The target is an AsnC family transcriptional regulator from Exiguobacterium.

Target sequence: MDQIDQQIVRILQDDARIPWSELGRQIGLSAPAVIERVRKMEDAGIIEGFRAVINPEALAQGLLAIVMFEETRCAGLIEFCKGHPEVVECHRLTGSYNFMVKLQTASVATLERFLDDASVYGKPSTWIRLSTPVPFTGYTI

Starting nanobody, numbered sequentially along the chain: EVQLVESGGGLVQTGDSLRLSCAASGSSVSPGMMAWFRQAPGKQRELVARVYGAGYAEYADFAKVRFTISRDTAKQTVYLQMSSLRPEDTAVYYCAVFYNRLYYWGQGTQVTVSS

Co-folded model of the target and the binder:
Amino acid sequence: MDQIDQQIVRILQDDARIPWSELGRQIGLSAPAVIERVRKMEDAGIIEGFRAVINPEALAQGLLAIVMFEETRCAGLIEFCKGHPEVVECHRLTGSYNFMVKLQTASVATLERFLDDASVYGKPSTWIRLSTPVPFTGYTI
Amino acid sequence: EVQLVESGGGLVQTGDSLRLSCAASGSSVSPGMMAWFRQAPGKQRELVARVYGAGYAEYADFAKVRFTISRDTAKQTVYLQMSSLRPEDTAVYYCAVFYNRLYYWGQGTQVTVSS
Repeated sequence: MDQIDQQIVRILQDDARIPWSELGRQIGLSAPAVIERVRKMEDAGIIEGFRAVINPEALAQGLLAIVMFEETRCAGLIEFCKGHPEVVECHRLTGSYNFMVKLQTASVATLERFLDDASVYGKPSTWIRLSTPVPFTGYTI
Repeated sequence: EVQLVESGGGLVQTGDSLRLSCAASGSSVSPGMMAWFRQAPGKQRELVARVYGAGYAEYADFAKVRFTISRDTAKQTVYLQMSSLRPEDTAVYYCAVFYNRLYYWGQGTQVTVSS
């Protein structure tokens, strides 16, 4: 990834809907040249995709919980998480906690039901997110 | 490769009951969430009810009293028992399964409720 590709990625992390001509103007390239570089980065797996960032409150799912599991039935927990739409991330970890699950859900009641259902796959410990002072907004390039 | 086949739709009269069935097949079918949606003519598709792997169910407000969702995990089948049907329940009813960030949809079954 050269310096021009780095500039493109920095701009796209801030505004993925920027017109290609405007991105090109900011970095001194034509729109076709930007498009080709973006396509090459997608083909190379450097850019993995583009997604809308959704406010969970708009979905009535404003409760974020971090659920750590120990003593897991690993394959079963993975399949359970894949089948549960409120699971937004599931990470397999080193150490005594084998998995970390991020659950975006509506309430303490729906959280409790998730925990009850998940407990056959491991021993959960739960933290409710109070706030996110430093949110993910991209990587430093 | 998850395939969903709905059955049990038809033409009925106001006040009748119907039971919809949806069988899921495919090598990767999991005990994930299963749901029923409906789409009336000229309207957007809307959730009717959903059931999670352990059997907990959630209902749209219009469905809470008259409809019951259930599942048979061994048969990979979800059911919608509809009672006290009204003309406004006329719609195509769709089965859905959530797996790995995607919904998979059936072809739909028509339910028509005459007055």

All structures and effects described here are computational predictions, and real binding may differ.

## Variant 1

Problem: Does F to N at position 98 make the nanobody a better binder?

Solution: No, it is predicted to be a much worse one. In the starting design, which remains our reference, F98 in CDR3 rests against the target's G83, H84 and P85. The variant cannot be placed reliably, perhaps because a small polar amide covers this patch poorly.

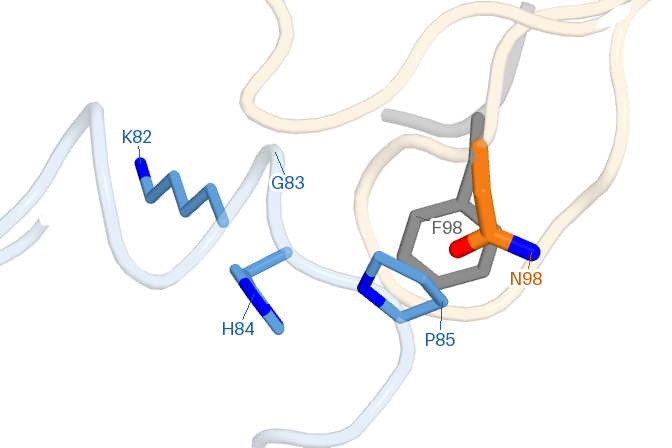
F to N at position 98 near target G83, H84 and P85, with the old side chain gray, the new one orange and target residues blue. Dashes in these pictures mark polar contacts in a single prediction; the text counts only contacts that most of the models share.

## Variant 2

Problem: Compare A to D at position 54 with the reference: which is expected to bind more tightly?

Solution: The reference, by far. A54 in CDR2 lies against target D117. The variant has no dependable pose, plausibly because the two carboxylates would repel.

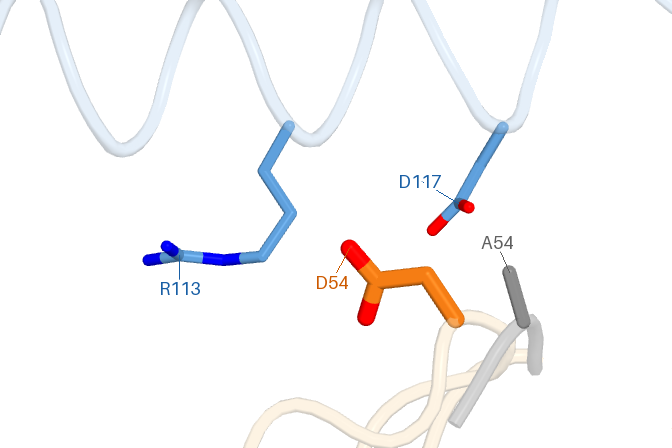
A to D at position 54, with target R113 and D117.

## Variant 3

Problem: State how R to E at position 101 alters the interaction with the target.

Solution: The predicted interaction is greatly diminished. R101 in CDR3 only grazes target K82, yet reversing its charge leaves the binding mode uncertain. That faint contact does not explain the loss.

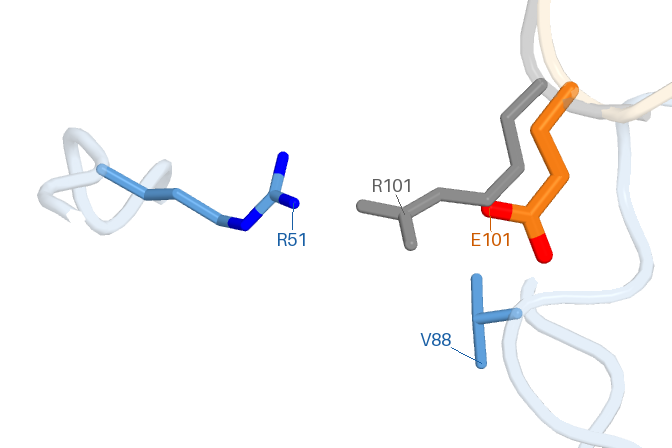
R to E at position 101, overlaid on the reference pose, with target R51 and V88.

## Variant 4

Problem: Does E to R at position 58 improve the binder?

Solution: No, it is modelled as far worse. E58 in CDR2 merely brushes target T110, and the variant finds no convincing placement. A positive charge may be unwelcome near target R113, one helical turn along.

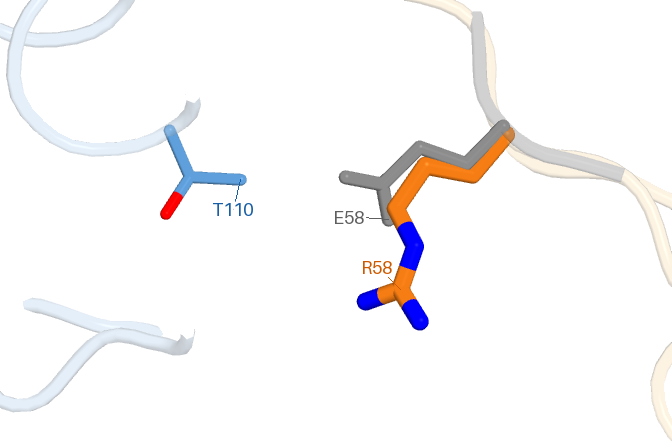
E to R at position 58, overlaid on the reference pose, with target T110.

## Variant 5

Problem: A variant combines G to P at position 53 and A to G at position 54. Is it or the reference predicted to bind more tightly?

Solution: The variant, by a wide predicted margin; it becomes the reference. G53 has no lasting contact, whereas P53 nestles against target F80, G83 and H84. G54 only skims F80 and D117, giving up alanine's closer contact with D117. Proline may add nonpolar surface and stiffen CDR2 while glycine accommodates the turn, but neither is tested alone.

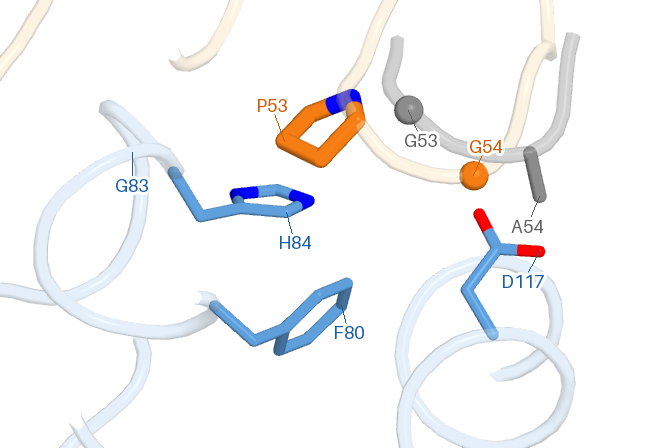
G to P at position 53 and A to G at position 54, with target F80, G83, H84 and D117.

## Variant 6

Problem: State how Y to P at position 56 with F to V at position 98 alters the interaction.

Solution: It is expected to weaken sharply. Y56 lies along target R113 and hydrogen-bonds to it, while F98 covers G83 to P85. With both rings gone, no reliable pose emerges; either mutation could be responsible.

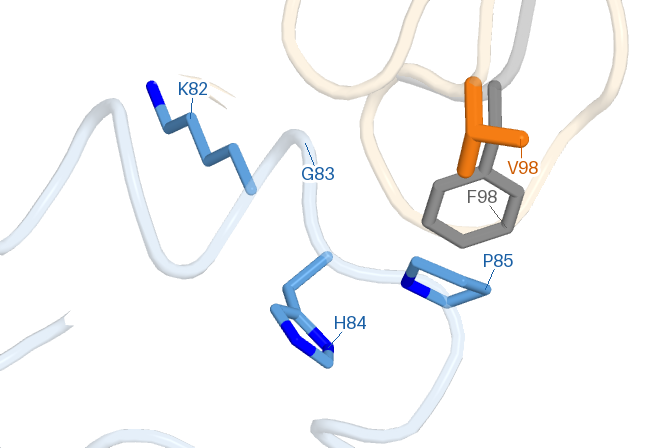
F to V at position 98, with target G83, H84 and P85.

## Variant 7

Problem: Do Y to D at position 56 and Y to D at position 99 make a better binder?

Solution: No, a much worse one is predicted. D56 still touches target R113 but loses the hydrogen bond and sits near the like charge of D117. Y99 contacts target K82 and hydrogen-bonds to E79, whereas D99 scarcely reaches K82. The binder's R101 gains contacts with C81 and K82 as N100 loosens against K82. Charge repulsion and lost aromatic surface probably outweigh those gains.

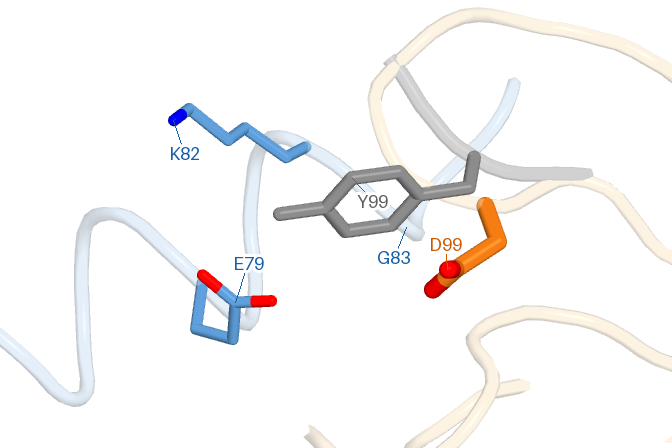
Y to D at position 99, with target E79, K82 and G83.

## Variant 8

Problem: Which is predicted to bind more tightly, the reference or a variant with M to F at position 33, G to T at position 54 and Y to K at position 99?

Solution: The reference is strongly favored in the prediction; the variant has no trustworthy pose. M33 in CDR1 touches target P85 and forms a backbone hydrogen bond with G83. Extra bulk there or at G54, beside D117, may crowd the interface, and lysine lacks Y99's flat face against E79 and K82. These effects cannot be separated.

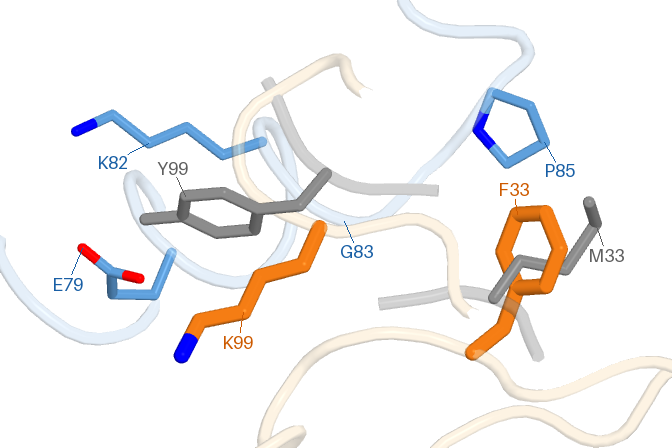
Y to K at position 99 and M to F at position 33, with target E79, K82, G83 and P85.

## Variant 9

Problem: State how Y to W at position 99 alters the interaction.

Solution: The predicted interaction is essentially unaltered, so the reference stands. W99 keeps contact with target E79 and K82 and reaches G83, but loses the hydrogen bond to E79. The broader ring may offset that loss.

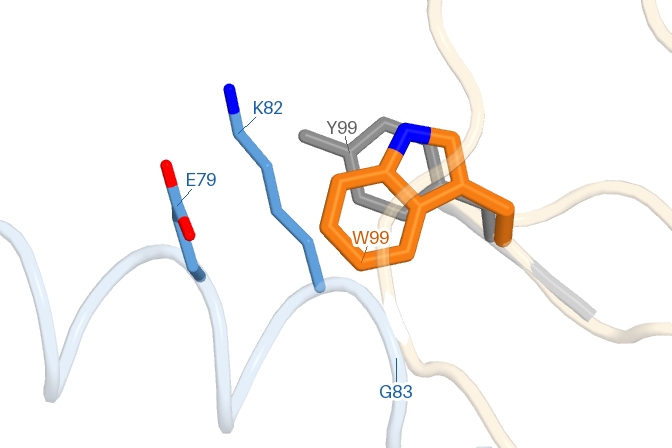
Y to W at position 99, with target E79, K82 and G83.

## Variant 10

Problem: Do Y to F at position 52, Y to S at position 56 and Y to W at position 99 improve the binder?

Solution: Yes, the prediction improves, and all three are carried forward. F52 retains target H84 and P85 and adds R113. S56 stays against R113 but trades that hydrogen bond for side-chain and backbone bonds to D117. W99 behaves as before, and the binder's N100 loosens against K82. Since W99 alone is neutral, the CDR2 pair probably supplies the gain.

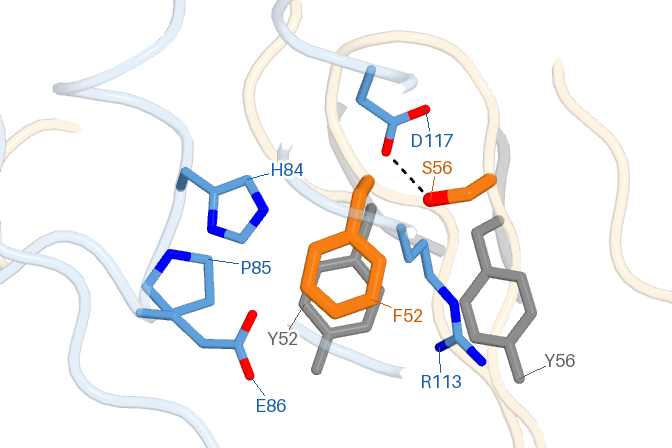
Y to F at position 52 and Y to S at position 56, with target H84, P85, R113 and D117.

## Variant 11

Problem: Compare F to K at position 52 plus F to S at position 98 with the reference: which is expected to bind more tightly?

Solution: The reference is predicted to, by a long way. Both phenylalanines press against target H84 and P85, and without them the placement is uncertain. Lost ring surface is a likely cause, and K52 may also repel target R113.

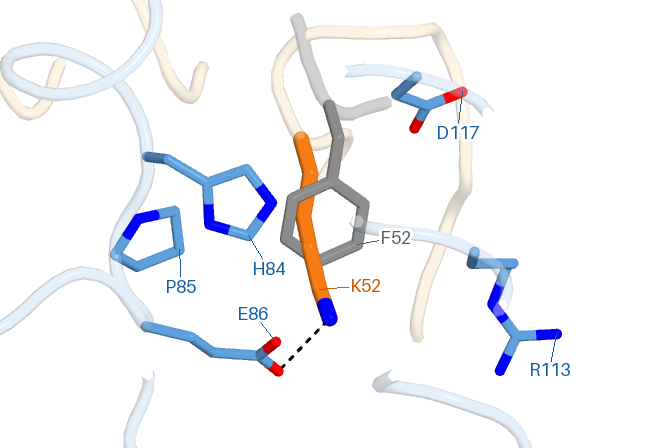
F to K at position 52, with target H84, P85 and R113.

## Variant 12

Problem: State how S to T at position 30, F to Y at position 52 and F to Q at position 98 alter the interaction.

Solution: The modelled interaction is much diminished. T30, like serine, hardly meets target E79. Y52 keeps its predecessor's contacts and adds a hydrogen bond to R113, but Q98 retains only P85. The binder's R101 gains a bond to V88's backbone, while E58's salt bridge to R113 and S56's backbone bond to D117 disappear. Earlier references tolerate Y52, so Q98 is the likeliest cause.

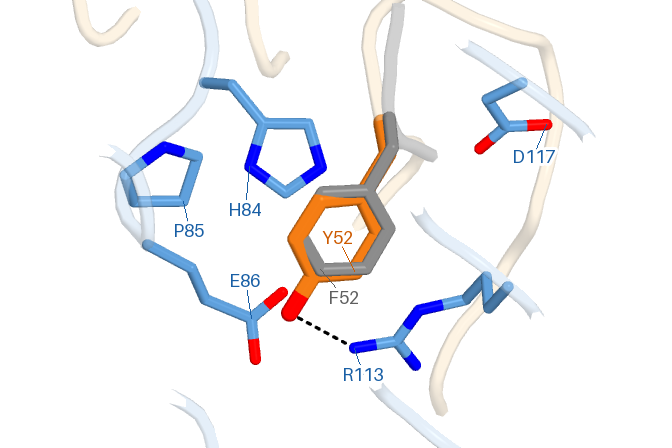
F to Y at position 52, with target H84, P85 and R113.

## Variant 13

Problem: Do G to D at position 55 and N to Y at position 100 make a better binder?

Solution: No, it is predicted to be about the same, and neither is kept. D55, like glycine, has only marginal contact with target D117, perhaps explaining why its charge is tolerated. Y100 preserves the backbone hydrogen bond to K82 and leans against that residue, while S56 loses its backbone bond to D117.

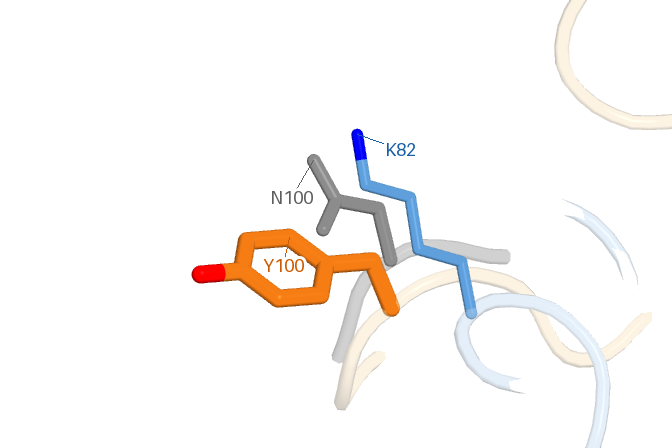
N to Y at position 100, with target K82.

## Variant 14

Problem: Which is modelled to bind more tightly, the reference or a variant with P to V at position 53 and S to V at position 56?

Solution: The reference, by a large computed margin. V53 keeps target F80 but loses G83 and H84. V56 still meets R113 but no longer hydrogen-bonds to D117, while the binder's N100 regains close contact with K82. Branched valines may suit this loop's shape poorly.

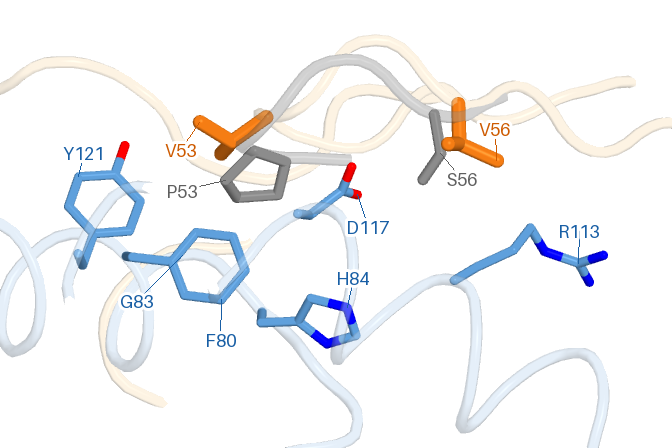
P to V at position 53 and S to V at position 56, with target F80, H84, R113 and D117.

## Variant 15

Problem: State how F to D at position 52, P to A at position 53 and N to P at position 100 alter the interaction.

Solution: It is predicted to fall off steeply, with no settled pose. The mutations remove F52's ring from target H84, P85 and R113 and shrink the side chain facing F80. Proline also lacks an amide hydrogen and may disrupt position 100's backbone bond to K82. Any of these could contribute.

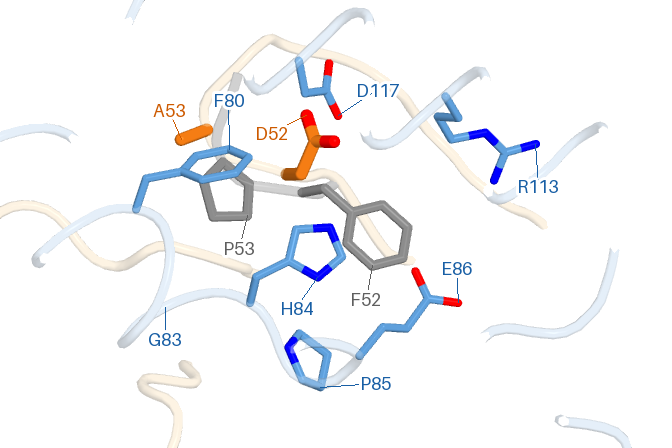
F to D at position 52 and P to A at position 53, overlaid on the reference pose, with target F80, H84, P85 and R113.

## Variant 16

Problem: Does G to Y at position 32 improve the binder?

Solution: Yes, it is predicted to, and it becomes the reference. G32 in CDR1 just grazes target G83, whereas Y32 lies against G83 and E79 and hydrogen-bonds to E79. Elsewhere in the binder, P31 meets F80, W99 bonds to E79 and G54's backbone bonds to D117. P53 slips away from G83 and H84, and S56 loses its backbone bond to D117. Tyrosine seems to fill unused space beside the target's helix.

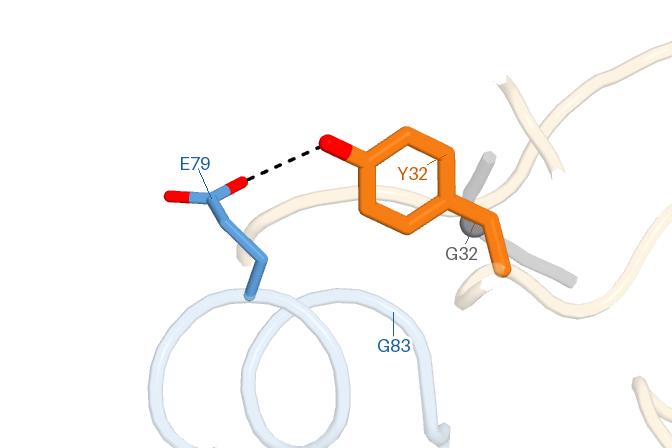
G to Y at position 32, with target E79 and G83.

## What the target favors

The best design carries Y32, F52, P53, G54, S56 and W99. It has a confidently modelled interface and is predicted to bind far better than the start.

Final sequence: EVQLVESGGGLVQTGDSLRLSCAASGSSVSPYMMAWFRQAPGKQRELVARVFPGGSAEYADFAKVRFTISRDTAKQTVYLQMSSLRPEDTAVYYCAVFWNRLYYWGQGTQVTVSS

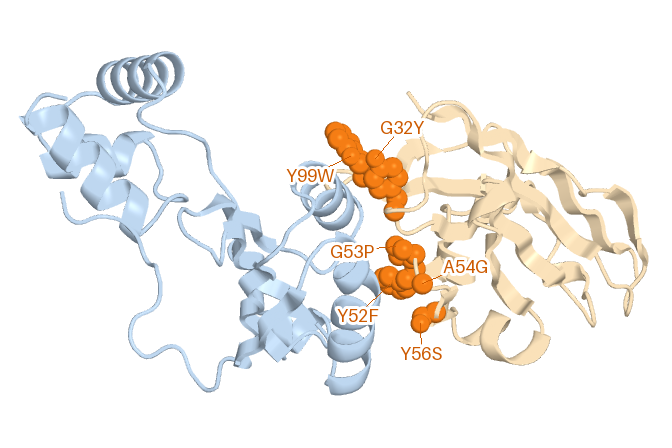
The final complex, with the target pale blue, the binder pale orange and side chains that differ from the start as orange spheres.

The predictions favor aromatic rings around the target's E79 to P85 stretch: F98 and F52 over H84 and P85, and Y32 with W99 or Y99 beside E79. Backbone hydrogen bonds from the binder's M33 to G83 and from position 100 to K82 hold the same stretch.

Facing target F80, R113 and D117, they favor a compact CDR2 with P53, G54 and S56, though these are introduced only in combinations. The binder's E58 forms a salt bridge with R113, and its R101 hydrogen-bonds to the backbone of V88.

They disfavor aspartate at position 54, charge reversal at 58 or 101, and loss of the ring at 98. Combinations that remove P53 or the ring at 52 or 99 also fare poorly, although individual effects there remain uncertain.